Client: How does a binder hold on to a sheet where charged side chains, many of them glutamates, lie among aromatic rings? That is the surface presented by this phosphatidylinositol-4-phosphate 5-kinase sequence from an unclassified Campylobacter.

The target is: MIPYNEDYQIYGIKREFYPNGSLKSELSYKTGRPDGISREFYENGHVYEESRYKNGLETEKFVTFYPVDSIQIEGEKLNGNFVGSFKEYYENKQLENEANFNKNGKKRR

The starting nanobody is: QVQLQESGGGLVQAGGSLRLSCAASGNPYKYYKLGWYRQAPGKEREFVAAISRTGIINYADSVKGRFTISRDNAKNTVYLQMNSLKPEDTAVYYCASNSGVYWGQGTQVTVSS

Predicted starting complex, target first:
Amino acid sequence: MIPYNEDYQIYGIKREFYPNGSLKSELSYKTGRPDGISREFYENGHVYEESRYKNGLETEKFVTFYPVDSIQIEGEKLNGNFVGSFKEYYENKQLENEANFNKNGKKRR
Amino acid sequence: QVQLQESGGGLVQAGGSLRLSCAASGNPYKYYKLGWYRQAPGKEREFVAAISRTGIINYADSVKGRFTISRDNAKNTVYLQMNSLKPEDTAVYYCASNSGVYWGQGTQVTVSS
């Protein structure tokens, strides 16, 4: 179901579902652009990705998970690019990688 | 680890079309989401389009209606069909995974007027 305001712009939460009926994604819209919370799910119902949009670009907290609900990636974005501290984990929760991104979203290794 | 290999760039006249490909390999969780960014000379790298393994698609406003992203999960390959190309689309196009964590080497797209 795709929500629309009176001017036929996408407004509200667009949801998609797996064939088994479980939630596949939800993406918040404002004035026809992604704006607000976005979630994407594995078929088992656990969250794969949680992020936030402003005016169609990813911003603020960004987190992905393994199917067993452990954190895979956590970081922050601005204007669609990673900024600041970034961490990536193995499924057993041990740190695999960490990095700091400049404001152009370039990973420094 | 993950590797991303772009192909399909080139020179095309304004109004023309190109199709980019990016083959991914390595740990599948490191390319669950695949996408394209571009960088023109002297400019910041900018988001173009992304598609998740399950088919969730997002586009930058500047390319909506002209570019189409698609994905073949059996081949671990993402495609960018670029139609109605403009000189402003001239850039190096990079395949990226998991919203910009891992990057390919880039492929040049040049659109002449």

Consultant: It has to satisfy the charges while fitting against the rings. All structures and outcomes here are computed, with no laboratory measurement behind them. Numbering runs sequentially along each chain, without an antibody scheme, and every swap is in the binder.

Client: Would Lys33Arg, in CDR1, cost the starting design any grip?

Consultant: Yes, its predicted grip loosens. Lysine forms a salt bridge with target Glu49, whereas arginine pairs with target Glu40. The charge is unchanged, so the broader tip may fit less well. The start remains the working design.

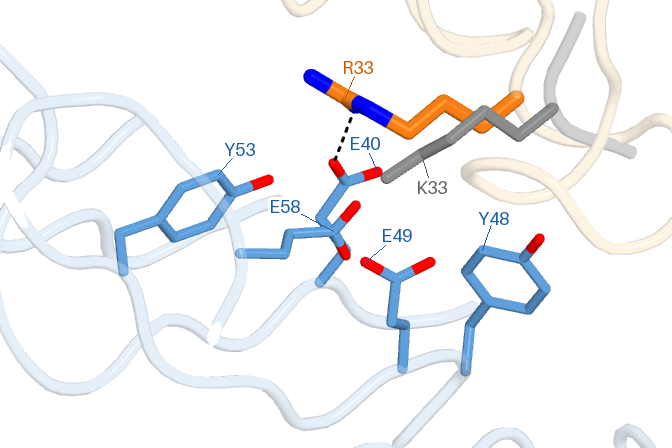
Lys33Arg near target Glu40 and Glu49, with the old side chain gray, the new one orange and target residues blue. In every panel, a dashed line is a polar contact in that particular model; the description keeps to bonds found in a majority of the models.

Client: In which direction does Tyr32Trp/Thr54Ser push binding?

Consultant: Upward, by prediction. In CDR1, tryptophan keeps tyrosine's packing against target Tyr42 and Tyr48 and adds a hydrogen bond to target Glu40. In CDR2, serine preserves threonine's contacts with target Tyr18, Lys24 and Glu40. Binder Asn98 also gains a hydrogen bond to target Gln72. The indole is a plausible contributor, but the swaps come together, so neither earns sole credit. Both enter the working design.

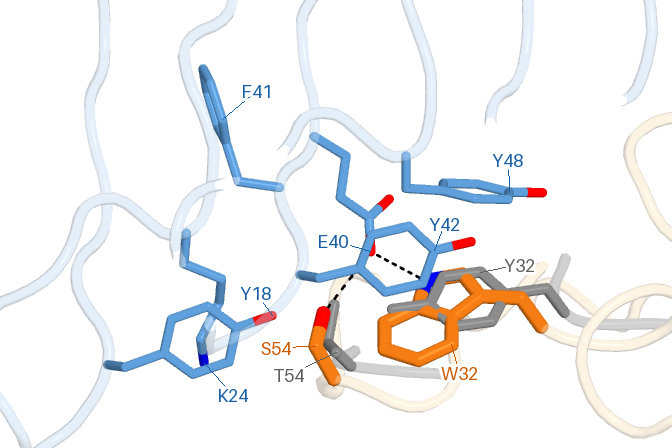
Tyr32Trp/Thr54Ser with target Tyr18, Lys24, Glu40, Tyr42 and Tyr48.

Client: How does Ile56His compare with the working design?

Consultant: It is predicted to bind about as well. This CDR2 isoleucine rests against target Glu16, Lys24, Ser25 and Glu40. Histidine keeps the Glu40 packing and hydrogen-bonds to Glu16, while binder Trp32 loses its hydrogen bond. Gains and losses may cancel, and isoleucine stays.

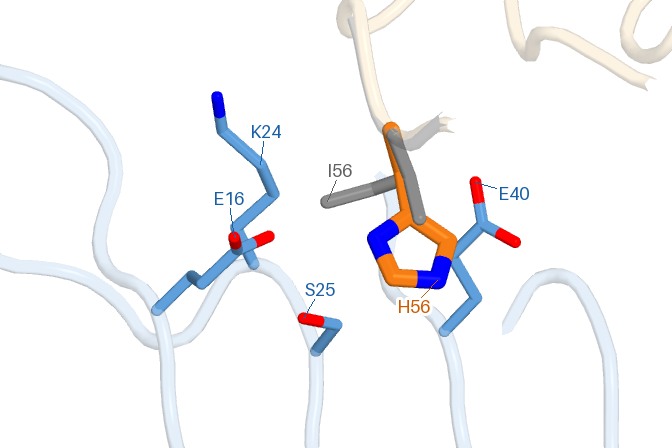
Ile56His with target Glu16, Lys24, Ser25 and Glu40.

Client: Would Trp32Phe/Lys33Arg loosen the hold?

Consultant: Yes, the modelled hold weakens. Phenylalanine still lies against target Tyr42 and Tyr48 but has no donor for target Glu40. Arginine again trades target Glu49 for Glu40. Either change could contribute, and neither is kept.

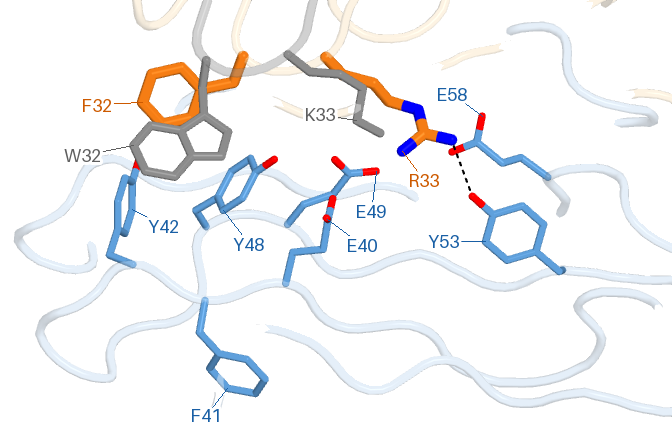
Trp32Phe/Lys33Arg with target Glu40, Tyr42, Tyr48 and Glu49.

Client: Which way does Trp32Arg move binding?

Consultant: Downward, in the prediction. Arginine meets the same two target tyrosines but loses the hydrogen bond to target Glu40. Other contacts shift: binder Lys33 gains a salt bridge to target Glu58, while Asn98 lets go of target Gln72 and CDR2 loses some packing. A rigid ring probably seats the loop better, so tryptophan stays.

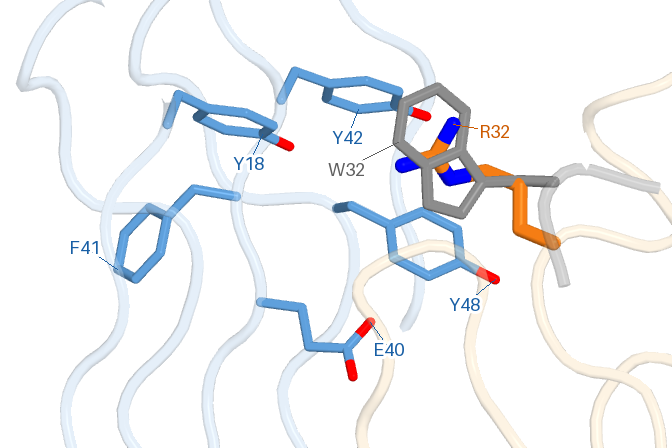
Trp32Arg with target Glu40, Tyr42 and Tyr48.

Client: Describe how Lys33Arg/Ser52Thr binds next to the working design.

Consultant: Far more weakly, as computed. Arginine retains the bridge to target Glu49. In CDR2, serine's hydrogen bond to target Glu40 gives way to mere packing, and binder Ser99 leaves target Phe62. Threonine's extra methyl may be awkward here, though this pair cannot establish that. Both are dropped.

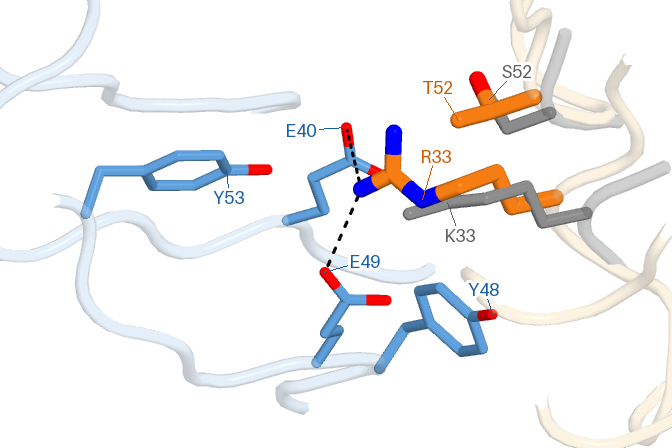
Lys33Arg/Ser52Thr with target Glu40 and Glu49.

Client: Would Asn58Leu lose grip on the target?

Consultant: No, its predicted grip tightens. This CDR2 asparagine has no lasting contact, whereas leucine settles against target Pro34 and Tyr53. A nonpolar side chain presumably suits those rings better than an amide does. Leu58 joins the working design.

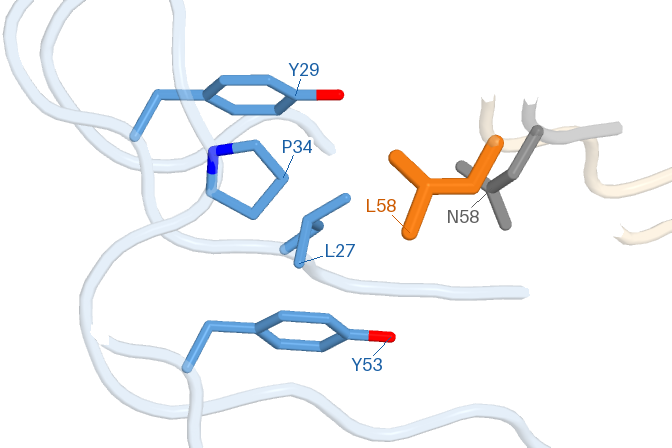
Asn58Leu with target Pro34 and Tyr53.

Client: Where does Lys30Ile/Val101Tyr send binding?

Consultant: Sharply downward, by prediction. In the working design, CDR1's Lys30 bridges target Glu88 and Glu96, and CDR3's Val101 nestles against target Ile73, Phe82 and Phe86. The candidate has no reliable placement, so its contacts cannot be read. Lost charge and added bulk are both suspects, and neither swap is kept.

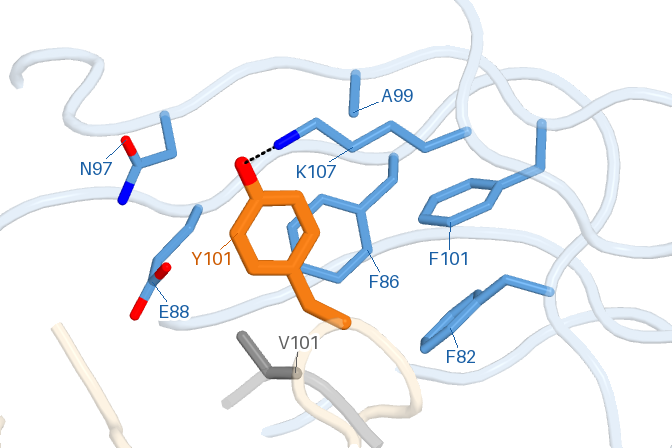
The Val101Tyr swap with target Phe82, Phe86 and Glu88.

Client: How does Lys33Arg compare now that Leu58 is present?

Consultant: It is expected to bind more weakly than the working design. Arginine keeps the bridge to target Glu49 and adds one to Glu40, but binder Leu58 loses target Pro34. An extra salt bridge need not help, perhaps because the larger group disturbs the fit. Lysine stays.

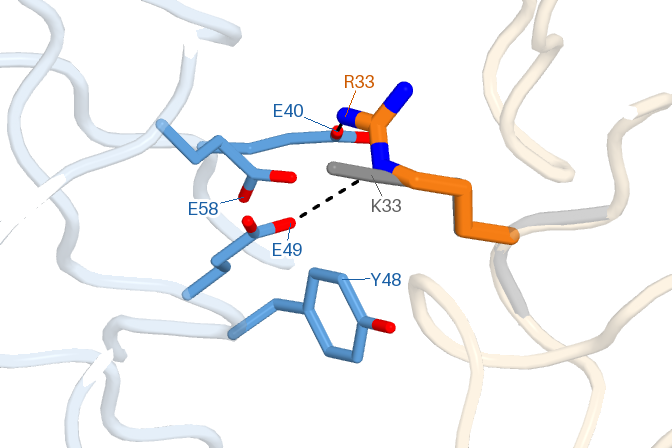
Lys33Arg with target Glu40, Tyr48, Glu49 and Glu58.

Client: Would Ser52Thr/Ser99Asp weaken the grip?

Consultant: Yes, the predicted loss is large. Threonine keeps the hydrogen bond to target Glu40. In CDR3, Ser99 touches target Phe62 and makes a backbone hydrogen bond to target Lys77. Aspartate instead meets target Phe82 and forms a salt bridge with Lys77, but sits near target Glu49 and Glu58. Repulsion is plausible, yet it cannot be separated from threonine's effect. Both serines stay.

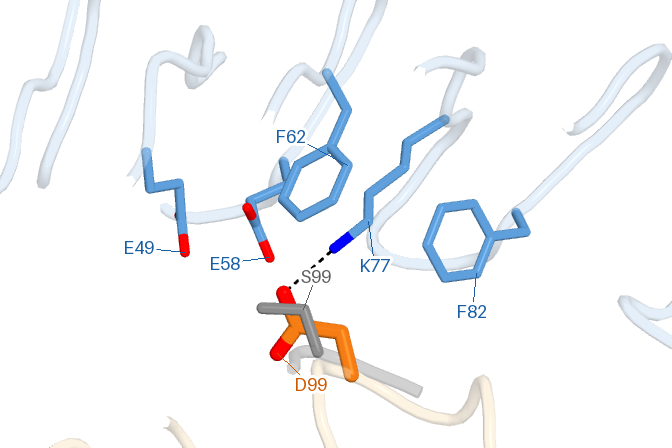
The Ser99Asp swap with target Glu49, Glu58, Phe62, Lys77 and Phe82.

Client: In which direction does Lys33Arg/Arg53Met take binding?

Consultant: Downward, as modelled. Arg33 again pairs with target Glu40 as well as Glu49, while CDR2 position 53 has no persistent contact as either residue. The result resembles Lys33Arg alone, and the contacts do not explain it. Neither swap is kept.

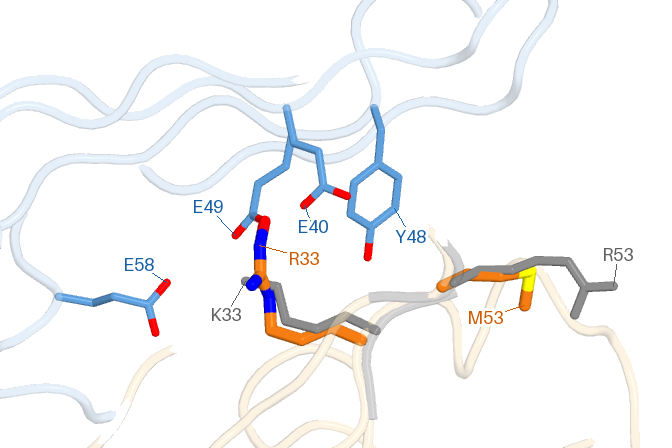
Lys33Arg/Arg53Met with target Glu40 and Glu49.

Client: How does Ser52Thr alone compare with the working design?

Consultant: Its predicted binding is far weaker. Serine's hydrogen bond to target Glu40 dwindles to a glancing contact, and binder Ile56 loses target Glu16. This swap is enough for a large drop. Since the bond survives in Ser52Thr/Ser99Asp, poor room for the methyl may matter more than that bond alone. Serine stays.

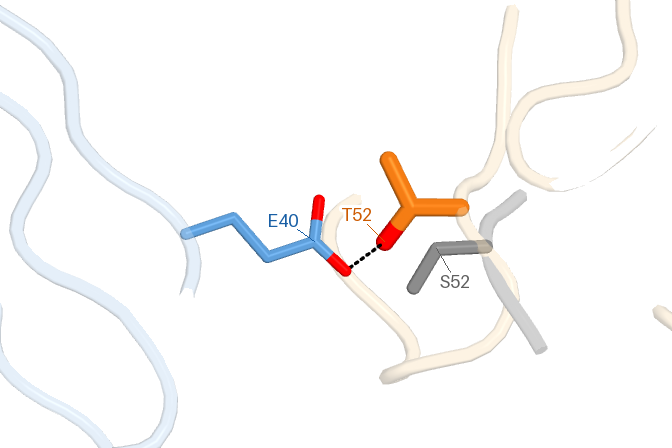
Ser52Thr beside target Glu40.

Client: Would Val101Pro give up any grip?

Consultant: Yes, the computed grip slackens. Proline keeps target Phe86 but loses Ile73 and Phe82, and binder Ser99 loses its backbone bond to target Lys77. The ring likely constrains CDR3 and covers this hydrophobic patch less fully. Valine stays.

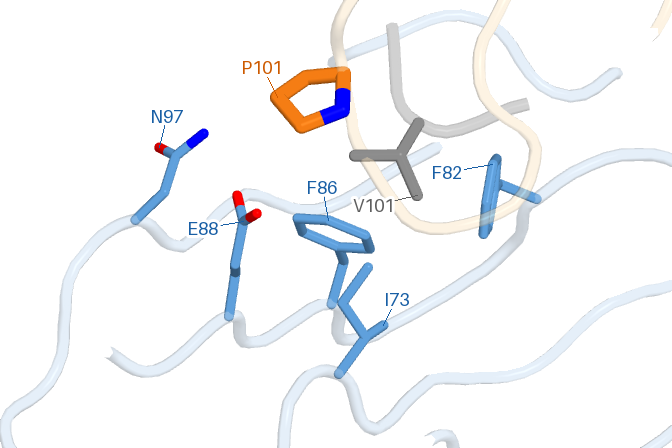
Val101Pro with target Ile73, Phe82 and Phe86.

Client: Which way does Gly100Glu shift binding?

Consultant: Downward, by prediction. This CDR3 glycine only grazes target Phe82, and glutamate lies against it. Some contacts appear elsewhere, but binder Leu58 loses target Pro34 and Asn98 loses target Gln72. The loop may need glycine's flexibility, or the charge may be unwelcome beside a nonpolar ring. Glycine stays.

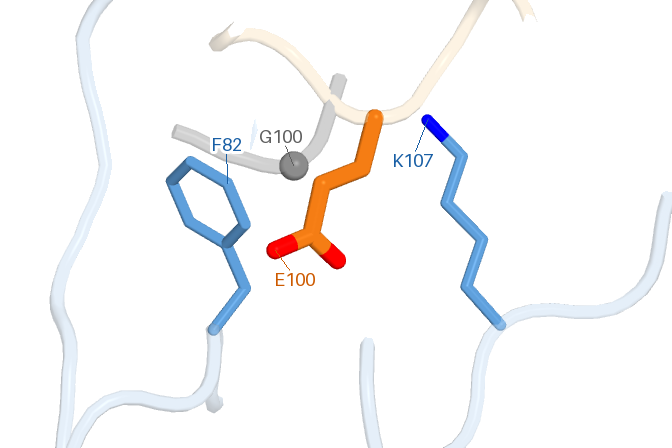
Gly100Glu with target Phe82 and Lys107.

Client: Describe Ser52Thr/Arg53Met against the working design.

Consultant: It is modelled to bind far more weakly. Position 53 still makes no sustained contact. Threonine scarcely reaches target Glu40, and the hydrogen bonds to that glutamate from binder positions 32, 52 and 54 all disappear. Threonine alone could account for the drop. Neither swap is kept.

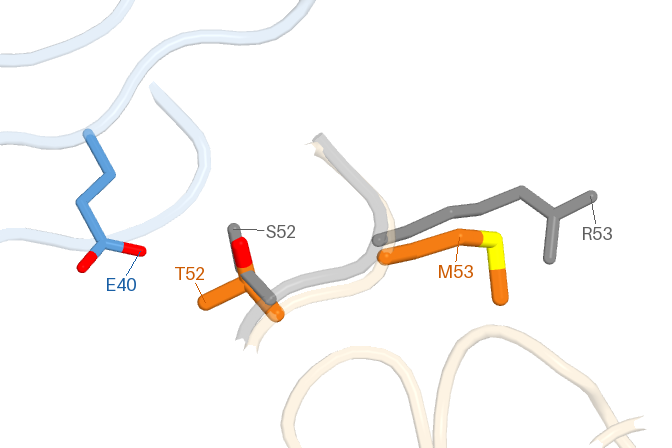
Ser52Thr/Arg53Met with target Glu40.

Client: Would Lys30Val lose grip?

Consultant: Yes, a great deal, by prediction. The salt bridges to target Glu88 and Glu96 vanish, and valine only brushes target Tyr66, Gln72 and Glu88. A short, neutral side chain apparently cannot replace lysine's reach and charge, which also fits the Lys30Ile/Val101Tyr result. Lysine stays.

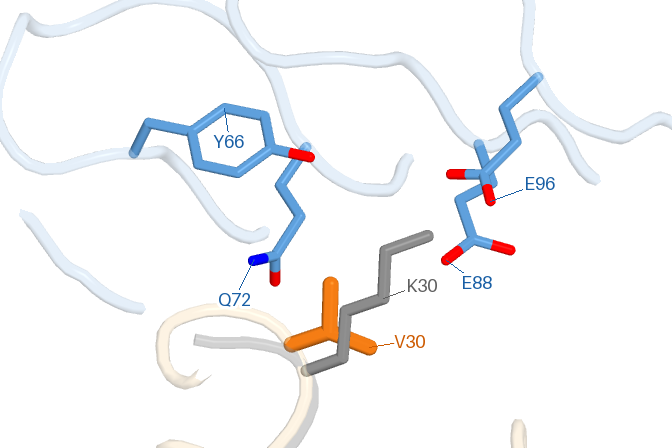
Lys30Val with target Tyr66, Gln72, Glu88 and Glu96.

Client: Which design comes out best overall?

Consultant: The one carrying Tyr32Trp/Thr54Ser/Asn58Leu. It is predicted to bind far better than the start, with moderate confidence in the modelled interface.

Its sequence is: QVQLQESGGGLVQAGGSLRLSCAASGNPYKYWKLGWYRQAPGKEREFVAAISRSGIILYADSVKGRFTISRDNAKNTVYLQMNSLKPEDTAVYYCASNSGVYWGQGTQVTVSS

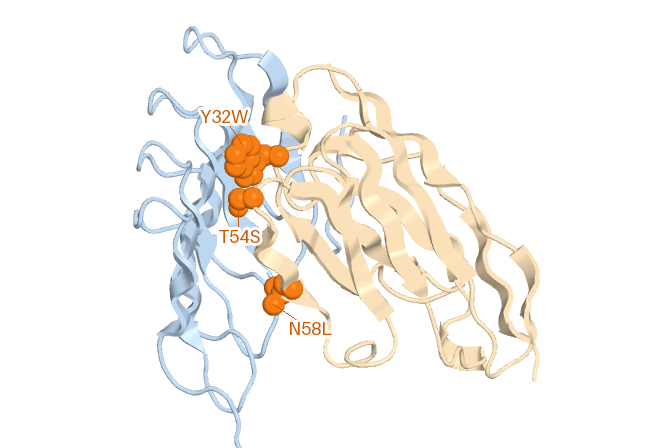
The whole final complex, with the target pale blue, the binder pale orange and the side chains that differ from the start as orange spheres.

Client: What does this target want from a binder?

Consultant: The predictions favor lysine at binder position 30, facing target Glu88 and Glu96, and at 33, facing target Glu49. Around target Glu40, they favor hydrogen-bond donors: a small serine at 52, and Trp32 with Ser54, a pair whose benefit is seen together. Trp32 also covers target Tyr42 and Tyr48.

For nonpolar patches, they favor Leu58 against target Pro34 and Tyr53, and Val101 against target Ile73, Phe82 and Phe86. Position 56 accepts isoleucine or histidine. Binder Tyr29, Asp61, Asn98, Ser99 and Tyr102 also make contacts, but none is tested alone.

Above all, the predictions argue against threonine at 52 and a neutral, branched residue at 30. They also disfavor arginine at 32 or 33, glutamate at 100 and proline at 101. Even a swap that preserves a charge or a hydroxyl has to suit the space available.